User: A tyrosine on one strand of my target lies against several CDR2 side chains of a nanobody. The target is the N-acetyltransferase domain of mycothiol acetyltransferase from Salinispora tropica.

Target: VTLRAYRPGADDDAWLALNAKAFADHPEQGQWTAADLQARRDEPWFDAAGFLLAVDPAGQLLGFHWTKIHERPGSARIGEVYVLGVDPTAHGGGLGKALTAAGLAYLRDQRGLDRVMLYVDESNTAAVALYERLGFARWSAHVNYQLG

Starting nanobody: QVQLQESGGGLVQPGSSLRLSCAASGFTFGLYNMHWVRQAPGKGPEWVSIIHRFGNVTNYATSVKGRFSISRDNPSKTLYLQMNSLRPEDSAVYYCARVDDDGGVDYDDWDYFDYRGQGTQVTVSS

In silico complex, binder last:
């Protein structure tokens, strides 16, 4: 499995199919259309280099980590684990952890960010445990967890 | 065109309840975190509450925690604020808002809020 950046246009159909599988139980996220993807691509924060894909040797997409950077005058910049999904057939192989780590490394090393946040449902004990092992802690009224 | 329309405000007595609604259009509602923000006369905006786009993560300003409840219905593109045990200090114009860079720590300036509606007046008179 290798990691690479999303390629606008070229990866759209494959990503939409992967997103549908990864979020089959979430009607809003799992039912994104090409138009929804285009709308998010058009946002000022969109950064293709921070949209990571996990690809098997046959070229199939197995997972992704889409990062976001929050930038406001008068506030420090903060990164976000915006959305991360893994093909159900690839669960249990550590891919979610690898994608999380790669996105955090991108934000730190390529974008120079010291702080990253995310939202997570407390009932998702596996995800919470992973994030705590990565150094995230419960944070403010506006976000669940922060690293840094 | 992003549009947000608040409703449900009114004049009530202390201790009463109100339920505010916000109708959203012009964007894919379920892809965005949503906020309630209020502004009393002569004051800047005061952040009230957030609900995450997935709908299962919420939080509140200390002044309203335990009394207010935010919810959303993504199929109907509607955001709600249930306000219980209302106090005179809750009197304000209430706005629903979309904030695209909501990682900031202070919501004391309207420049933090990318979109908001016209607002709905809540008046709690003793």
């Amino acid at each position: 499995v290798t990691l690479r950046a999303y390629r606008p246009g070229a990866d759209d159909d494959a990503w939409l199919a992967l997103n549908a599988k990864a979020f089959a139980d979430h009607p809003e996220q799992g039912q994104w259309t090409a138009a929804d993807l285009q709308a998010r691509r058009d946002e000022p924060w969109f950064d293709a280099a921070g949209f990571l894909l996990a690809v098997d040797p046959a070229g199939q997409l197995l997972g992704f980590h889409w990062t976001k950077i929050h930038e406001r005058p008068g506030s420090a910049r903060i990164g976000e684990v915006y959305v991360l999904g893994v093909d159900p057939t690839a669960h249990g192989g550590g891919l979610g952890k690898a994608l999380t780590a790669a996105g955090l490394a991108y934000l730190r090393d390529q974008r120079g960010l010291d702080r990253v946040m995310l939202y997570v449902d407390e009932s998702n004990t596996a995800a919470v445990a992973l994030y705590e092992r990565l150094g995230f802690a419960r944070w403010s009224a506006h976000v669940n967890y922060q690293l840094g | 065109q992003v549009q947000l329309q608040e409703s449900g405000g009114g004049l009530v007595q202390p201790g009463s309840s109100l339920r505010l609604s916000c109708a959203a259009s012009g964007f894919t509602f379920g892809l965005y975190n949503m906020h309630w923000v209020r502004q009393a006369p002569g004051k800047g905006p005061e952040w009230v509450s957030i609900i995450h786009r997935f709908g299962n993560v919420t939080n509140y300003a200390t002044s309203v925690k335990g009394r207010f409840s935010i919810s959303r219905d993504n199929p109907s593109k509607t955001l709600y604020l249930q306000m219980n045990s209302l106090r005179p200090e809750d009197s304000a114009v209430y706005y629903c808002a979309r904030v695209d860079d909501d990682g900031g720590v202070d919501y004391d300036d309207w420049d933090y809020f990318d979109y908001r509606g016209q607002g709905t007046q809540v008046t709690v008179s003793s």

Reply: That tyrosine is Y119, numbering each chain sequentially rather than by an antibody scheme. All structures here, and all verdicts on binding, come from computation rather than measurement. Each candidate is compared with the template, the best design so far.

User: The binder's F54, in CDR2, rests against target H26 and Q29. What does F54S do?

Reply: It is predicted to be harmless, but without a gain it isn't kept. Serine only grazes target E28, and binder R53 loses its hydrogen bond to target Q29. The ring's packing seems dispensable.

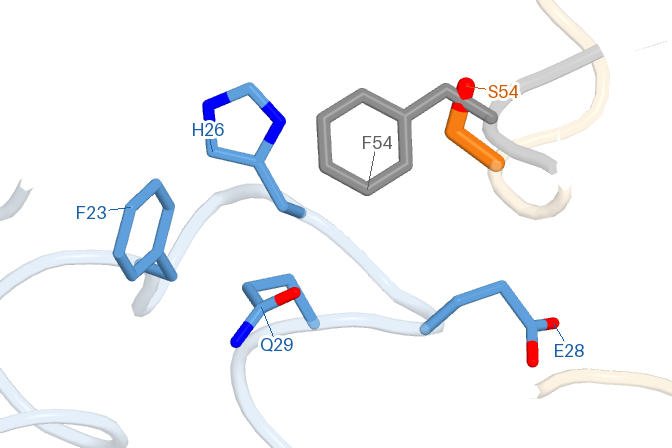
F54S near target H26, E28 and Q29, with the old side chain gray, the new one orange and target residues blue. Each close-up shows one of several predicted models, with close polar atoms joined by dashes; the discussion ignores those that don't recur across predictions.

User: Binder N56 touches target D121 and hydrogen-bonds to it. How about N56G?

Reply: The candidate ranks about the same. Glycine hardly reaches D121, and the bond from binder R53 to target Q29 goes again, suggesting that neither bond is essential.

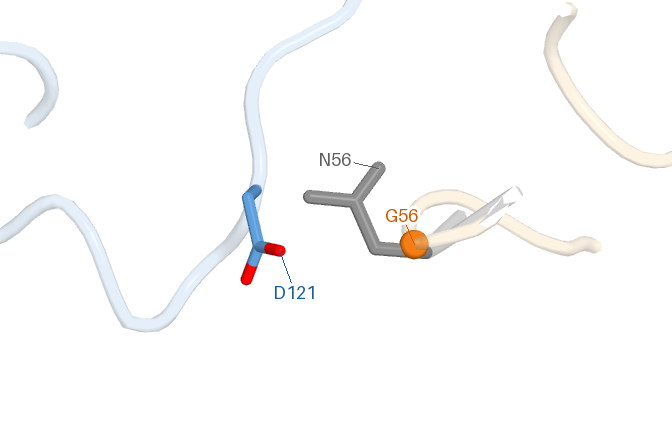
N56G beside target D121.

User: Next door, V57 sits on target Y119, V120 and D121. What about V57W?

Reply: The ranking holds steady. Tryptophan lies against target Y119, H142, V143 and N144 and hydrogen-bonds to the V120 backbone. There seems to be room for bulk, but no reward.

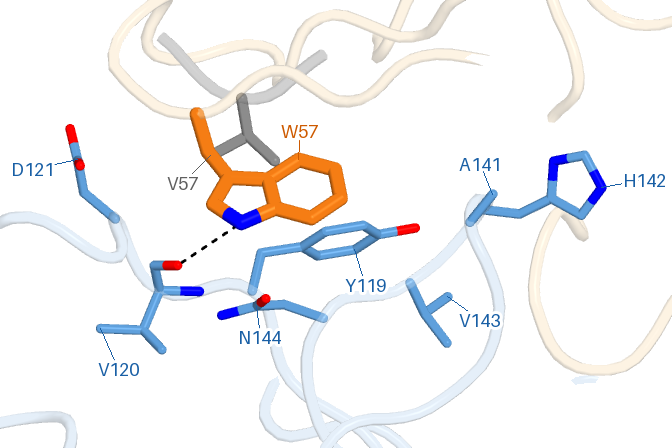
V57W with target Y119 to D121 and A141 to N144.

User: In CDR3, D114 forms a salt bridge with target R72. And D114F?

Reply: By the model, it is about as likely to bind. Phenylalanine finds no lasting contact, and CDR3 loses backbone hydrogen bonds to target H70 and R72. The contacts don't explain why this costs so little.

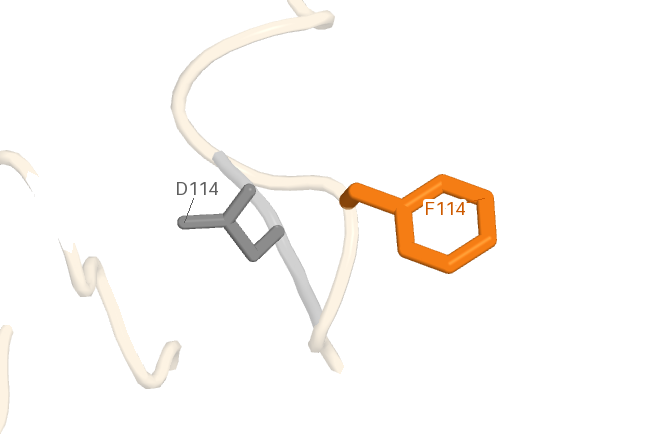
D114F, with the old binder laid onto the new pose and no target residue close enough to draw.

User: Binder G103 makes a backbone hydrogen bond to target H70. What happens with G103S?

Reply: This substitution is predicted to be harmless. Serine packs against H70 instead, while neighboring CDR3 hydrogen bonds rearrange, so gains and losses may cancel.

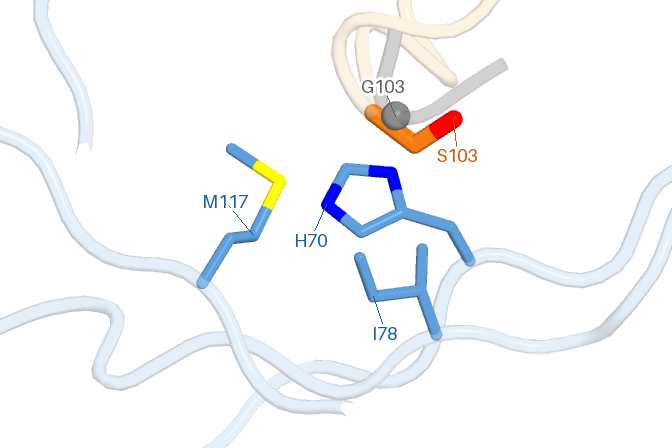
G103S among target H70, I78 and M117.

User: In CDR2, R53 hydrogen-bonds to target Q29 and leans on target Y82. How does R53F fare?

Reply: It ranks worse. Phenylalanine keeps the Y82 contact but cannot make the hydrogen bond. Earlier candidates lose that bond without penalty, so the likelier problem is a rigid, nonpolar ring replacing a flexible, charged chain.

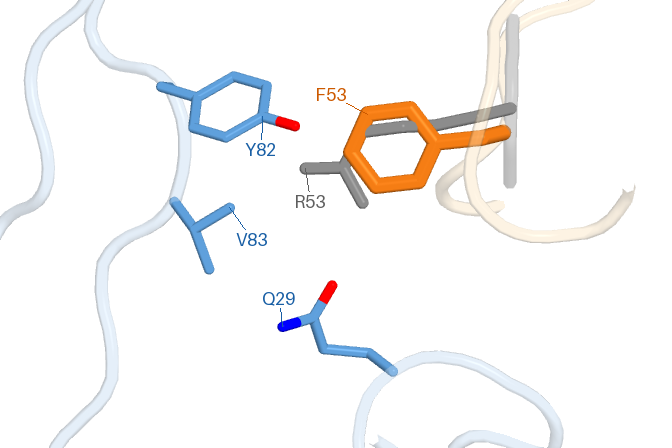
R53F with target Q29, Y82 and V83.

User: V105, in CDR3, only brushes target H142. What of V105G?

Reply: It comes out level with the template. Glycine makes glancing contact with target S75 and H142, so the valine probably contributes little.

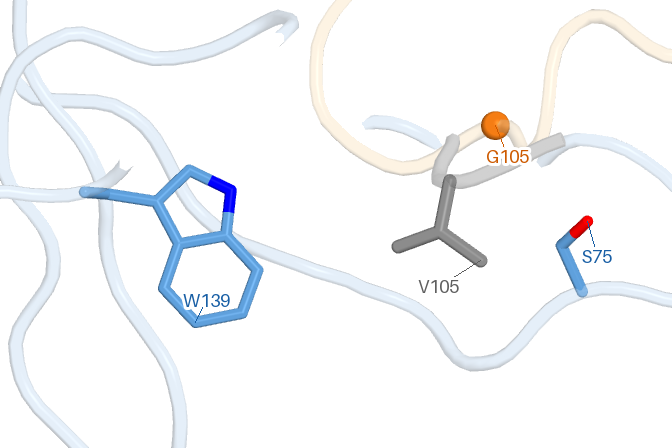
V105G near target S75 and W139.

User: Binder D102 bonds through its backbone to target H70 and sits near the like charge of target E80. What does D102G do?

Reply: Predicted binding is essentially unchanged. The backbone bond survives and the charge pairing disappears, which suggests that any repulsion is mild. The starting design is still the template.

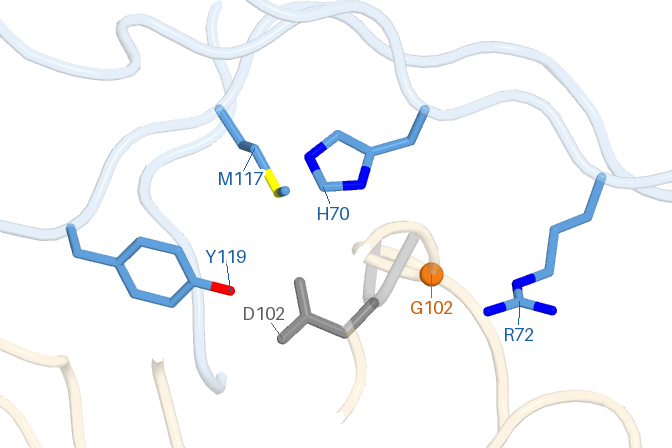
D102G with target H70, R72, M117 and Y119.

User: Binder D100 has a backbone hydrogen bond to target K68 and lies near the negative target E43. And D100E?

Reply: It is predicted to be helpful, and this candidate becomes the template. Glutamate keeps the backbone bond, forms salt bridges with target R40 and K68, and both packs against and hydrogen-bonds to target W45. Its extra methylene probably brings the carboxylate within reach of these partners, outweighing the continued closeness of E43.

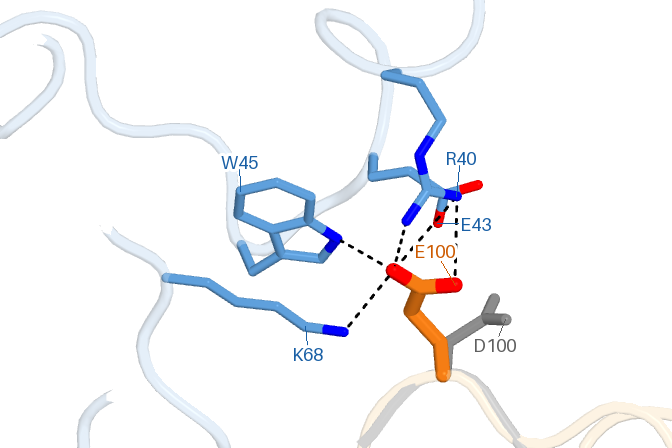
D100E among target R40, E43, W45 and K68.

User: N33, in CDR1, has only faint contact with target Y119. What about N33G?

Reply: The candidate ranks far worse. Glycine has no stable target contact, binder I50 comes away from Y119, and binder E100 stops packing against target E43. Asparagine may support the surrounding loops, or glycine may loosen CDR1. Its direct contact alone doesn't explain so large a drop.

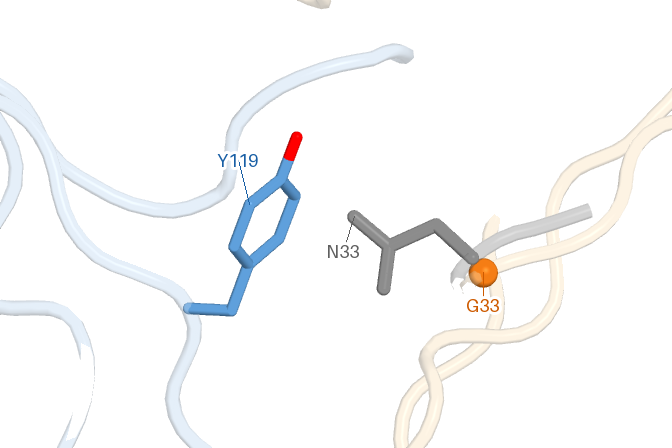
N33G beside target Y119.

User: Binder L31 nestles against target W32, D36 and R40. How does L31Y do?

Reply: By the model, it is far less likely to bind. Tyrosine keeps those contacts, reaches target A39 and hydrogen-bonds to D36. However, binder E100 loses its salt bridge to target R40 and its hydrogen bond to target W45. The larger ring may gain its contacts at the expense of that neighboring network.

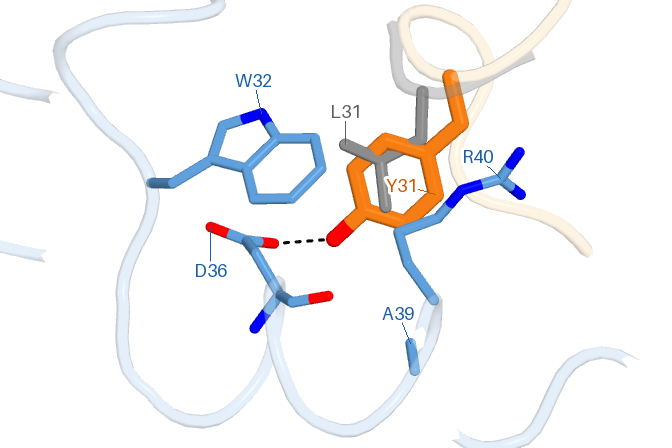
L31Y with target W32, D36, A39 and R40.

User: Y112, in CDR3, meets target R72 through packing and a backbone hydrogen bond. What follows from Y112V?

Reply: The ranking hardly moves. Valine gives up the packing but retains the backbone bond, so the ring appears optional.

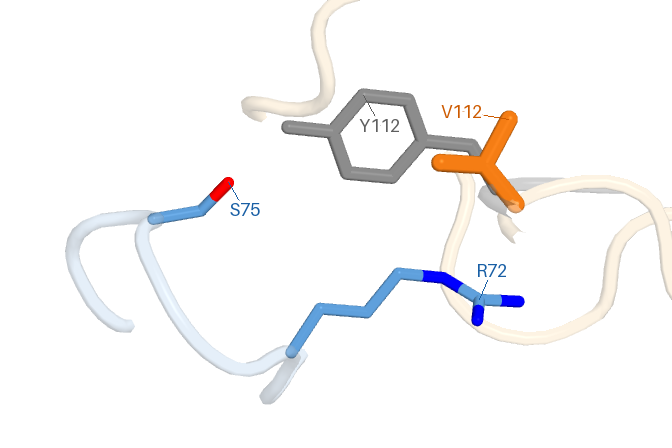
Y112V near target R72 and S75.

User: In the template, binder D101 lies along target H70, E71 and R72, with a salt bridge to R72. And D101T?

Reply: The substitution is predicted to be harmless. Threonine touches the same residues and makes a backbone hydrogen bond to R72 in place of the salt bridge. Fit may matter more than charge here.

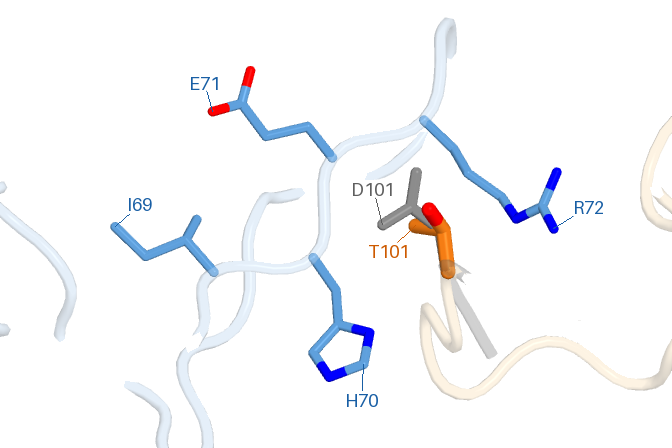
D101T along target I69 to R72.

User: Binder E100 bridges target R40 and K68 and hydrogen-bonds to target W45. What does E100S do?

Reply: It ranks worse, so glutamate stays. Serine keeps the backbone bond to K68 and hydrogen-bonds to target E43, but the salt bridges and W45 contact vanish. With both aspartate and serine ranking below glutamate, the position seems to favor reach combined with negative charge.

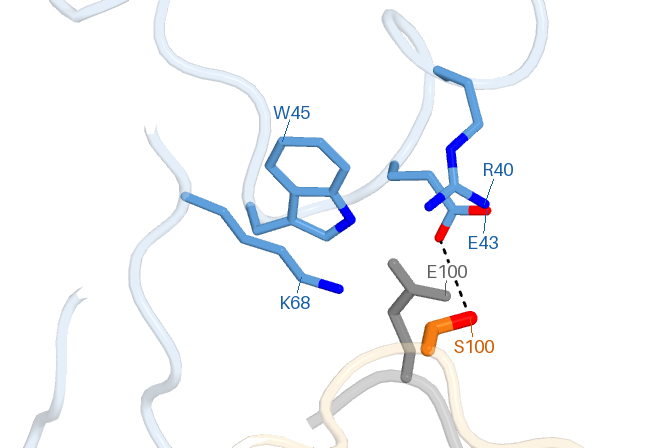
E100S among target R40, E43, W45 and K68.

User: In CDR1, G30 just skims target E28. How about G30R?

Reply: This candidate ranks better and becomes the template. Arginine packs against E28 and forms a salt bridge with target D36. A long, positive side chain probably suits an acidic patch that glycine leaves unused.

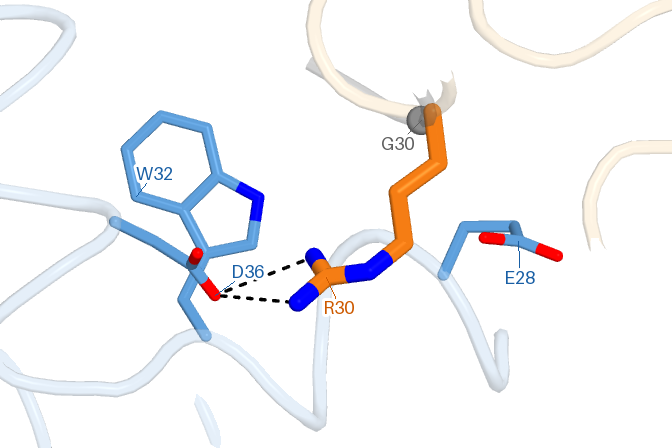
G30R with target E28, W32 and D36.

User: Which design comes out best overall?

Reply: The one carrying D100E and G30R. It ranks far better than the start, with moderate confidence in its predicted interface.

Final nanobody: QVQLQESGGGLVQPGSSLRLSCAASGFTFRLYNMHWVRQAPGKGPEWVSIIHRFGNVTNYATSVKGRFSISRDNPSKTLYLQMNSLRPEDSAVYYCARVEDDGGVDYDDWDYFDYRGQGTQVTVSS

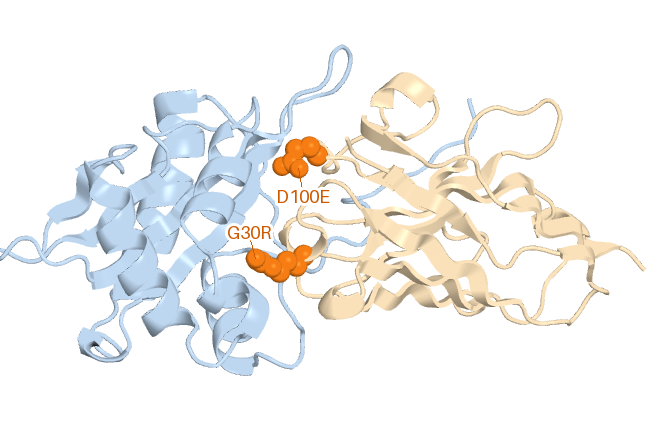
The whole final complex, with the target pale blue, the binder pale orange and the side chains that differ from the start as orange spheres.

User: What does this target want from a binder?

Reply: The predictions favor long, charged side chains that reach opposite charges: glutamate at binder position 100 for target R40 and K68, with W45 alongside, and arginine at 30 for the target's E28 and D36 patch. They also favor keeping the binder's leucine at 31, asparagine at 33 and arginine at 53, though each is compared with only one alternative.

CDR2 covers target Y119, and CDR3 follows target H70 to R72 largely through backbone bonds. Binder positions 54, 56, 57, 101 to 103, 105, 112 and 114 each tolerate their single substitution without gain.

The predictions argue against a short side chain at 100, an aromatic ring at 31 or 53, and glycine at 33, even though the asparagine there scarcely meets the target.